# Substitutions in a nanobody against an archaeal AsnC/Lrp domain

The surface this nanobody covered was one face of a helix and the loops nearby, a mix of nonpolar and polar side chains flanked by glutamates. It belonged to the target, an AsnC/Lrp ligand binding domain-containing transcription regulator from Euryarchaeota. All structures and binding outcomes here were computed, not measured.

Target sequence: MEKDEDYERMLSNYYGEDQVMALIMLKIDTKEAEAIAHTVSQFEKVEDLFMVTGDVDIILKARFDNYKNLKSFVLDSLAPVKGIKETKTMMVVTAFKEGNQLLVPSEAKS

Starting nanobody: QVQLQESGGGLVQAGGSLRLSCAASGSSSRIVSAGWYRQAPGKQREFVAISSDYVTNYAGSVKGRFTISRDNAKNTVYLQMNSLEPEDTAVYYCNVYISRTVYWGQGTQVTVSA

The predicted pose of the binder on its target:
């Protein structure tokens, strides 16, 4: 409780008004995995969504104007989805390549 | 072969309402999931709303003004659009998920005048 609140405050300060990107892992009922994947892939903020092998069933990529909007997406858009058993959010610190394009420029003097 | 027919588009003044329909034919299977998308001139197609067995969800720009619903007996999905604004002007497309396949409609024009 208190540790979670401190952590969320730190993330809000760090990602304040900066755009944030997250990889969100979902565990779901395997009988319905394909149908749930289809449903969630249509959400406005979901840019990519993949069914994967291993301990989780789906990994999606989503982008938000700030951390508050990421939190709202998880609580208001993902949490209501029937059949999602567990959600694990991994915030992206740095994107080096996306969509087959290098993203980390040589902005510091070469 | 599943076929989708959108209807209910047209011209309406700002603040007005329209109800879009999308009827699926050619399948005895029920709609598991249905959605509405829209595309304004010069823009990419964007998500509007989805109704599935697992959740109903809306794009932020239409939440509170638009309502998606389904009539599974008729294999039809609806989009009730209230408090329309000029920014809602677009071609509206439905899609449906039936028998593990996604189908798209041909689109219906909605024009909202100031």
């Amino acid at each position: 409780m208190e540790k979670d609140e401190d952590y969320e405050r730190m993330l809000s300060n760090y990602y304040g008004e900066d755009q944030v990107m997250a990889l969100i892992m979902l565990k779901i009922d395997t009988k319905e995995a394909e149908a749930i994947a289809h449903t969630v892939s249509q959400f406005e903020k979901v840019e990519d969504l993949f069914m994967v092998t291993g301990d989780v069933d789906i990994i999606l990529k989503a982008r938000f104007d700030n951390y508050k909007n990421l939190k709202s997406f998880v609580l208001d858009s993902l949490a209501p989805v029937k059949g999602i058993k567990e959600t694990k959010t991994m915030m992206v610190v740095t994107a080096f390549k996306e969509g087959n394009q290098l993203l980390v420029p040589s902005e510091a003097k070469s | 072969q599943v076929q989708l027919q959108e209807s209910g588009g047209g011209l309406v003044q700002a603040g007005g309402s329209l109800r879009l329909s999308c009827a699926a034919s050619g399948s005895s299977s029920r709609i598991v999931s249905a959605g509405w998308y829209r595309q304004a001139p010069g823009k990419q197609r964007e998500f509007v709303a989805i109704s599935s067995d697992y959740v109903t969800n809306y794009a932020g720009s239409v939440k509170g003004r638009f309502t998606i619903s389904r009539d599974n007996a008729k294999n039809t999905v609806y989009l009730q659009m209230n408090s329309l604004e000029p920014e809602d002007t677009a071609v509206y497309y439905c899609n449906v998920y039936i028998s593990r396949t996604v189908y798209w409609g041909q689109g219906t024009q909605v024009t909202v005048s100031a």

Numbering runs sequentially along each chain, without an antibody scheme. The nanobody approached side-on, with framework residues Tyr37, Phe47 and Gly60 meeting target Gln42 and Glu44, and CDR2 and CDR3 lying along the helix. Every substitution was made in the nanobody, and each design was compared with the current lead, initially the starting sequence.

## Ser33Thr

Ser33, in CDR1, only grazed target His38, Thr39 and Gln42. After Ser33Thr, the predicted affinity was much lower. The threonine pressed against target Thr39 and hydrogen-bonded to it, so the contacts did not explain the loss.

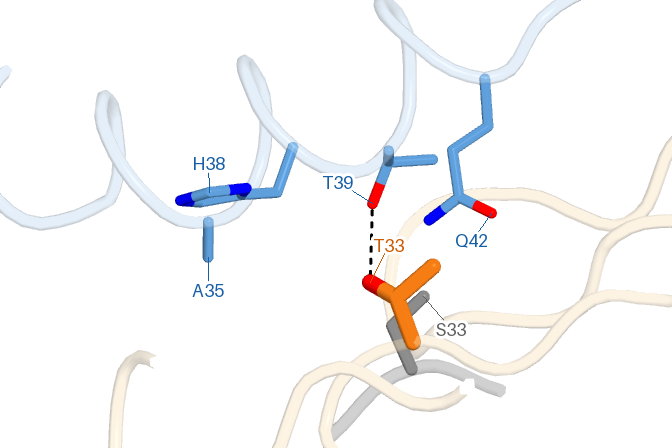
Ser33Thr beside target His38, Thr39 and Gln42, with the old side chain gray, the new one orange and target residues blue. Dashes in these pictures mark polar contacts in a single prediction; some don't hold up in repeat predictions, and the text doesn't count them.

## Ser33Tyr, Tyr54His, Asn57Ile

Alongside the lightly engaged Ser33, two CDR2 residues changed. Tyr54 nestled among target Glu32, Ala35, Ile36 and Lys82, making a main-chain hydrogen bond with the last, while Asn57 touched target Phe43 and hydrogen-bonded to Ser77. The set appeared to impair predicted binding severely. No reliable complex emerged. Isoleucine could not have kept asparagine's side-chain hydrogen bond, though any of the three might have been responsible.

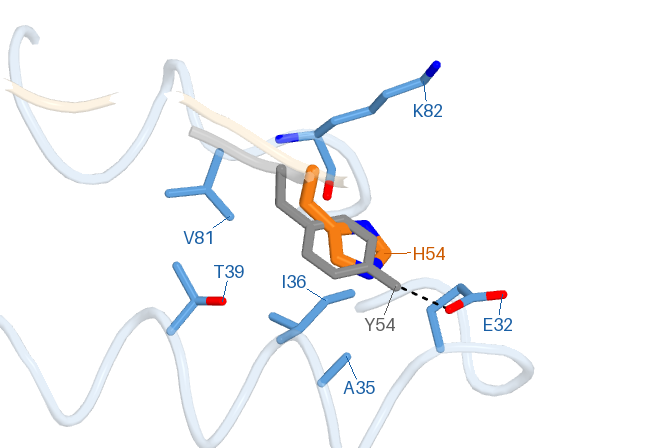
Tyr54His among target Glu32, Ala35, Ile36 and Lys82.

## Ala59Arg

Ala59, at the end of CDR2, scarcely reached target Glu44. Predicted binding after Ala59Arg was improved, and this design became the current lead. The arginine lay along Glu44 and formed a salt bridge with it, probably supplying the reach and opposite charge that alanine lacked. Nanobody Phe47 also gained contact with target Phe43, and Arg100 with target Glu34.

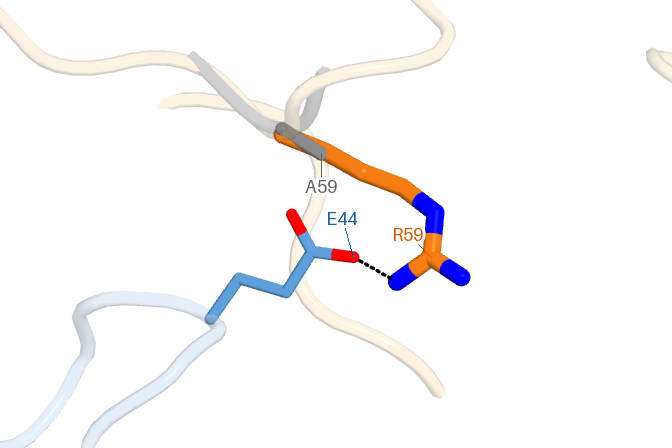
Ala59Arg beside target Glu44.

## Arg59Gly, Tyr97His, Arg100Gly

Arg59 and the CDR3 residue Arg100 formed salt bridges with target Glu44 and Glu34, respectively, and Tyr97 rested on target Ala35 and His38. With these substitutions, modelled binding went down sharply. The nanobody had no dependable placement, plausibly because both bridges disappeared as the ring at 97 shrank.

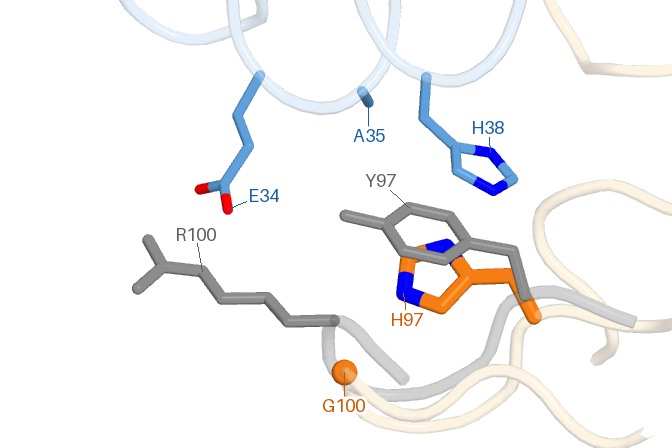
Tyr97His and Arg100Gly near target Glu34, Ala35 and His38, overlaid on the lead's pose.

## Tyr54Leu, Arg59Lys, Asn95Phe

Tyr54 occupied its niche beside target Ile36, Arg59 paired with target Glu44, and CDR3's Asn95 brushed target Gln42. The combination seemed to diminish predicted affinity greatly. The docking was too uncertain to read. Lysine preserved the charge, but it came with a lost ring at 54 and added bulk at 95, so it was not tested fairly.

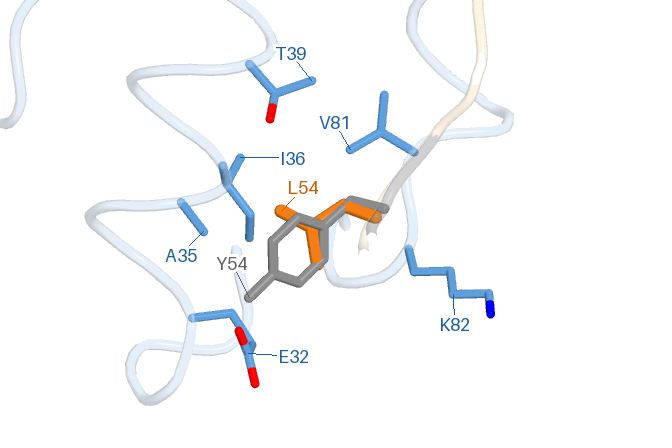
Tyr54Leu among target Glu32, Ala35, Ile36 and Lys82.

## Val32Ile, Arg59Ala, Ile98Leu

Nanobody Val32, in CDR1, skimmed target Ala35, Arg59 held target Glu44, and Ile98, in CDR3, had no lasting partner. This variant was predicted to be a weaker binder than the current lead. Little changed at 32 or 98, while alanine gave up the salt bridge, the likeliest cause given the earlier gain from arginine. A new hydrogen bond from Asn95 to target Gln42 evidently did not compensate.

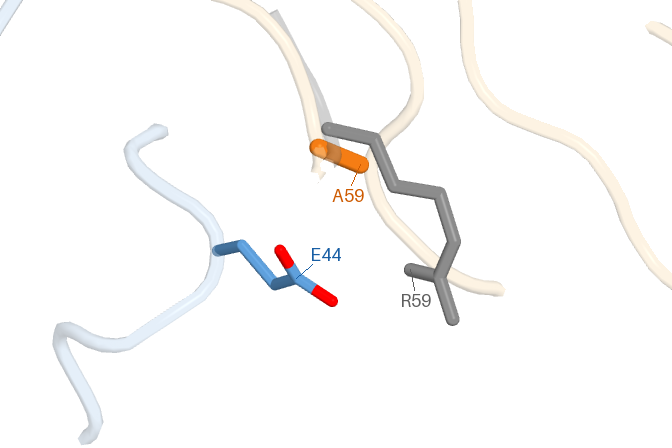
Arg59Ala beside target Glu44.

## Tyr54Phe, Thr101Ser, Val102Asp

Tyr54 still sat between the target's helix and Lys82. In CDR3, Thr101 made no consistent contact and Val102 leaned on target His38. After these substitutions, the predicted affinity was higher, and all three were carried forward.

Phe54 kept all of tyrosine's contacts, suggesting the hydroxyl was dispensable. Ser101 stayed clear of the target, and Tyr97 lost touch with target Ala35. Asp102 remained against His38 and added a hydrogen bond, as a carboxylate readily does with an imidazole. That bond was a plausible source of the gain, although this design did not isolate it.

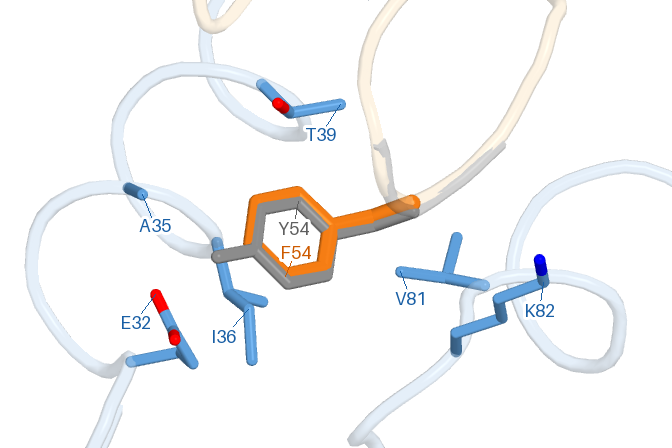
Tyr54Phe among target Glu32, Ala35, Ile36 and Lys82.

## Ser28Ile, Val55Thr, Arg100Ser

Ser28, in CDR1, had no regular contact. Val55, in CDR2, lay against target Phe43, Pro80 and Val81, and Arg100 bridged to target Glu34. The trio appeared to improve predicted binding, and it became the current lead.

Ile28 also lacked a partner, Thr55 let go of Pro80, and Ser100 replaced the salt bridge with a hydrogen bond to Glu34. Meanwhile nanobody Arg30 formed a salt bridge with target Glu32, and nanobody Val32 settled onto target Ala35. The benefit may therefore have been indirect, through a better-seated CDR1.

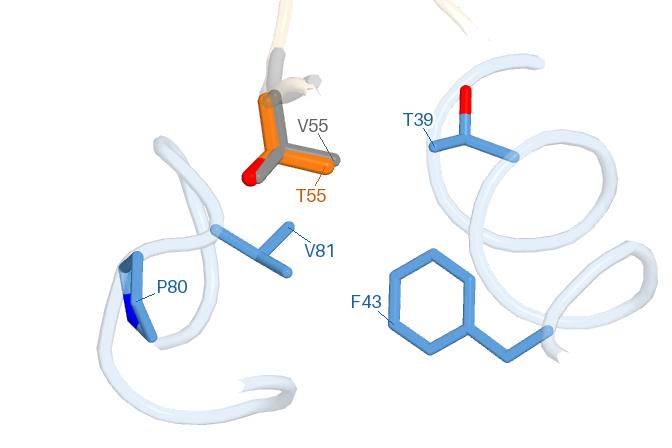
Val55Thr beside target Phe43, Pro80 and Val81.

## Ser33His, Thr55Trp, Tyr97Leu

Ser33 just reached target His38, Thr55 touched target Phe43 and Val81, and Tyr97 lay against His38. Predicted binding after this set was greatly reduced. No trustworthy arrangement was found. Crowding at 33 or 55 and loss of the ring at 97 were all possible causes.

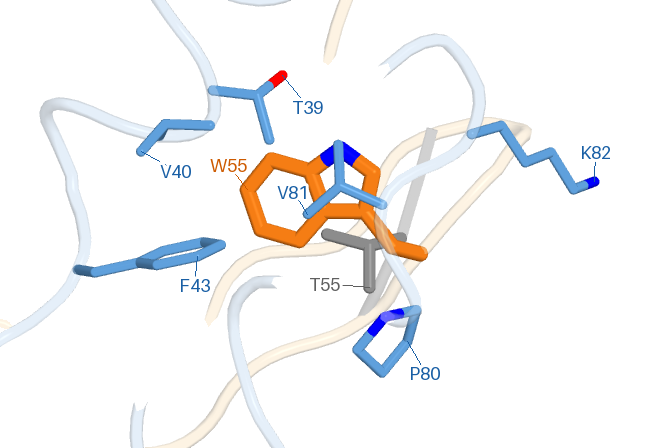
Thr55Trp near target Phe43, Pro80 and Val81, overlaid on the lead's pose.

## Thr55Ala

Here only Thr55, the neighbour of target Phe43 and Val81, changed. With Thr55Ala, modelled binding stayed roughly where it was, and the lead kept threonine. Alanine touched only Val81, which suggested that the Phe43 contact from this position contributed little.

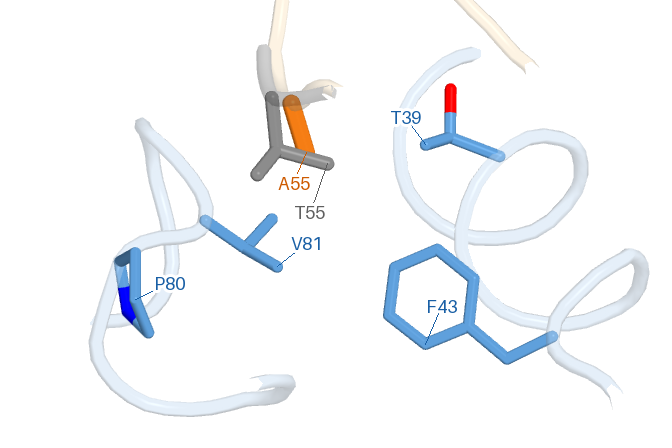
Thr55Ala beside target Phe43, Pro80 and Val81.

## Asp53Arg, Phe54Met, Tyr97Phe

Asp53, in CDR2, grazed target Lys82, Phe54 filled the adjoining niche, and Tyr97 met target His38. These substitutions seemed to diminish predicted affinity steeply. The binding geometry was unresolved. Arginine might have repelled Lys82, or flexible methionine might have replaced a flat ring poorly; the role of Tyr97's hydroxyl remained open.

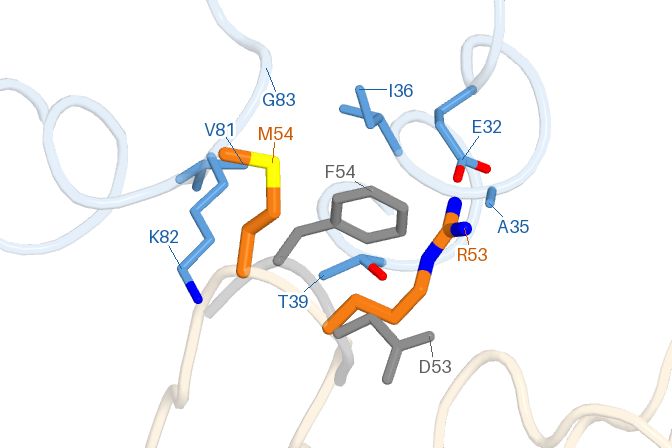
Phe54Met and Asp53Arg near target Glu32, Ile36 and Lys82, overlaid on the lead's pose.

## Phe54Trp, Asn57Ile, Tyr97His

Phe54 lay against target Ala35 and Ile36, Asn57 bonded to target Ser77, and Tyr97 contacted target His38. The variant was predicted to be a far weaker binder than the current lead. It found no convincing position. Tryptophan may have been too large, but the other two substitutions had each appeared in an earlier large loss.

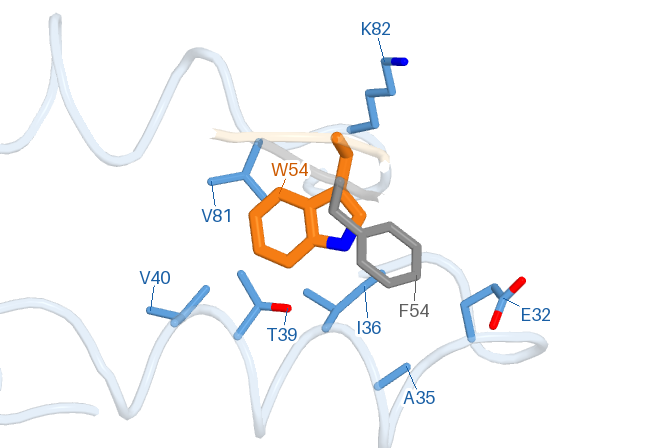
Phe54Trp among target Ala35, Ile36 and Lys82, overlaid on the lead's pose.

## Arg30Pro, Phe54Tyr, Tyr97Gly

Arg30 paired with target Glu32, which Phe54 also touched, and Tyr97 covered target His38. After these changes, the predicted affinity was much lower. The interface could not be modelled reliably. Earlier leads had accommodated Tyr54, so suspicion fell more on removing the salt bridge and the ring at 97.

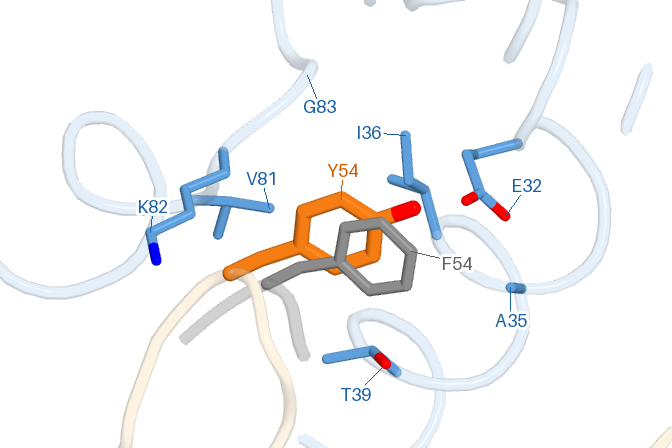
Phe54Tyr among target Glu32, Ala35, Ile36 and Lys82, overlaid on the lead's pose.

## Tyr97Ile

Tyr97, whose only steady partner was target His38, was now changed alone. Tyr97Ile appeared to impair predicted binding drastically. No credible complex remained. A branched aliphatic side chain apparently could not stand in for tyrosine, whether against the histidine or in shaping CDR3. This fitted the losses in every other design that had altered Tyr97.

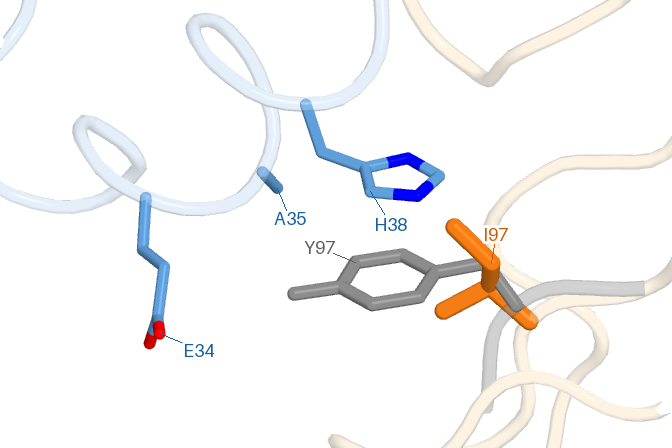
Tyr97Ile near target Glu34, Ala35 and His38, overlaid on the lead's pose.

## Asp53Glu, Thr55Ile, Asn57Val

Asp53 lay at the edge of target Lys82, Thr55 and Asn57 shared target Phe43, and Asn57 also bonded to target Ser77. Predicted binding after this set was strongly reduced. Ile55 added contact with target Pro80, but Val57 lost the hydrogen bond and Glu53 brought its negative charge close to target Glu32. Nanobody Phe47 also parted from target Gln42 and Phe43, and Ile50 from target Thr39. Repulsion and the missing bond may together have unsettled the interface.

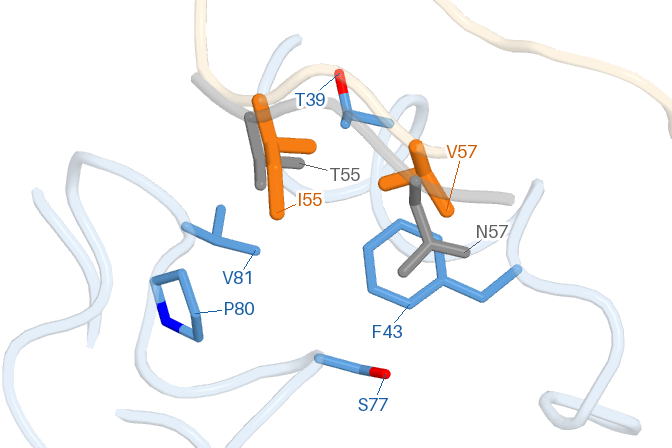
Thr55Ile and Asn57Val near target Phe43, Ser77, Pro80 and Val81.

## Asp102Pro

Asp102 touched target His38 and hydrogen-bonded to it. With Asp102Pro, modelled binding went down. Proline made no sustained contact, and Ser100 lost its bond to target Glu34. The rigid residue probably disturbed CDR3 as well as removing a polar partner.

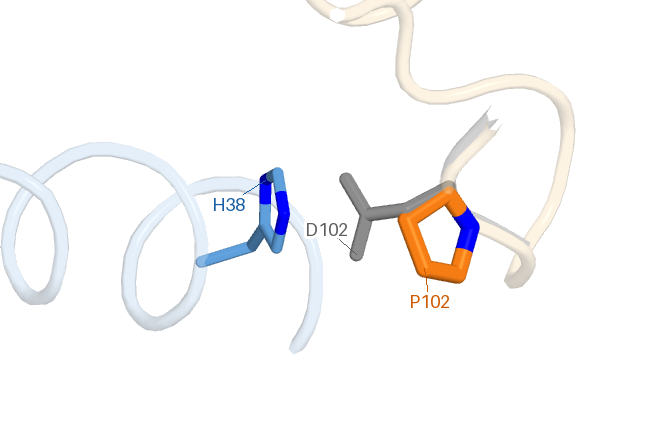
Asp102Pro beside target His38.

## Ile50Ser, Ser52Asp, Phe54Asn

In CDR2, Ile50 rested against target Thr39 and Gln42, Ser52 hydrogen-bonded to Thr39, and Phe54 sat beside target Ile36. The set seemed to diminish predicted affinity heavily. No well-defined complex resulted. Stripping two nonpolar side chains while placing a charge in the middle of the interface was a likely explanation.

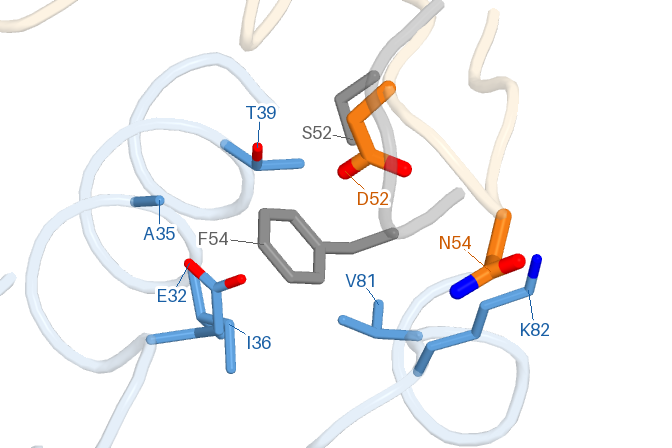
Phe54Asn and Ser52Asp near target Ile36, Thr39 and Lys82, overlaid on the lead's pose.

## Arg30Tyr, Phe54Thr, Ser100Pro

Arg30 and Ser100 engaged target Glu32 and Glu34, respectively, and Phe54 held its usual niche. This variant was predicted to be a much weaker binder than the current lead. Its orientation was uncertain, perhaps because both glutamates lost their partners while threonine underfilled the ring's space.

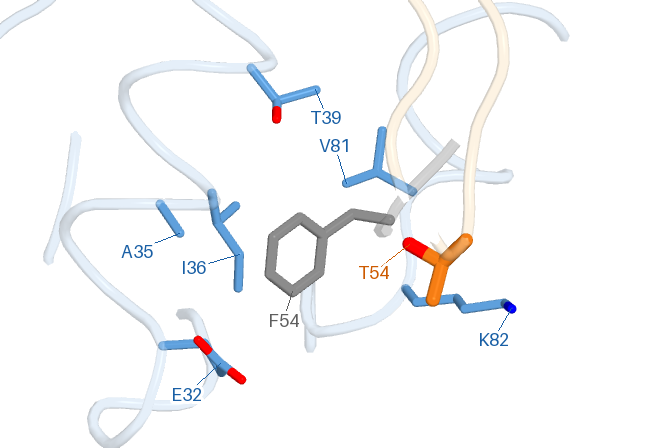
Phe54Thr among target Glu32, Ala35, Ile36 and Lys82, overlaid on the lead's pose.

## Thr55Val

Thr55, against target Phe43 and Val81, was returned to its original identity. After Thr55Val, the predicted affinity was about the same, and the lead was unchanged. Valine recovered the contact with target Pro80 without evident benefit. The earlier gain that included Val55Thr therefore probably came from Ser28Ile, Arg100Ser or both.

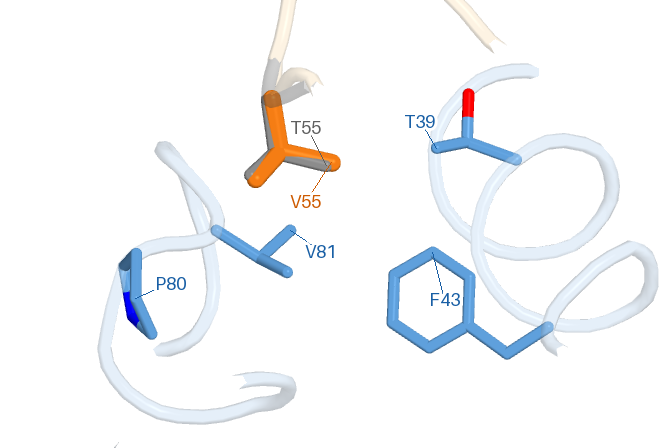
Thr55Val beside target Phe43, Pro80 and Val81.

## The final design

The best design carried Ser28Ile, Tyr54Phe, Val55Thr, Ala59Arg, Arg100Ser, Thr101Ser and Val102Asp. It was predicted to bind far better than the starting nanobody, with a confidently modelled interface.

Final sequence: QVQLQESGGGLVQAGGSLRLSCAASGSISRIVSAGWYRQAPGKQREFVAISSDFTTNYRGSVKGRFTISRDNAKNTVYLQMNSLEPEDTAVYYCNVYISSSDYWGQGTQVTVSA

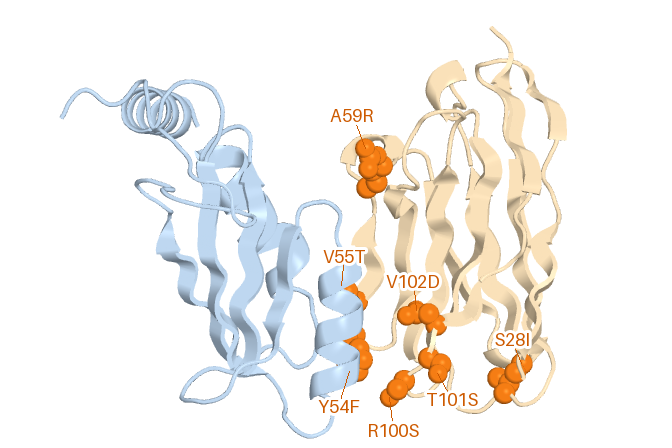
The final complex, with the target pale blue, the nanobody pale orange and side chains that differ from the start as orange spheres.

## What this target wants from a binder

The predictions favored polar partners for the target's glutamates. Arg59 against target Glu44 was the clearest single gain. Arg30 paired with target Glu32, while a hydrogen bond from Ser100 appeared sufficient for target Glu34. At target His38, they favored Tyr97 together with a hydrogen-bonding residue such as Asp102.

In CDR2, the favored designs had phenylalanine or tyrosine at 54, between the target's helix and Lys82, and Asn57 bonded to target Ser77, although neither position was varied alone. They also kept Ile50 and Ser52 against target Thr39, and the untested framework contacts of Tyr37, Phe47 and Gly60. Position 55 accepted alanine, threonine or valine about equally.

The predictions argued against isoleucine at 97, proline at 102 and even the modest enlargement of Ser33 to threonine. More tentatively, they disfavored extending a negative charge from 53 toward target Glu32, putting nonpolar residues at 57, or replacing the six-membered ring at 54.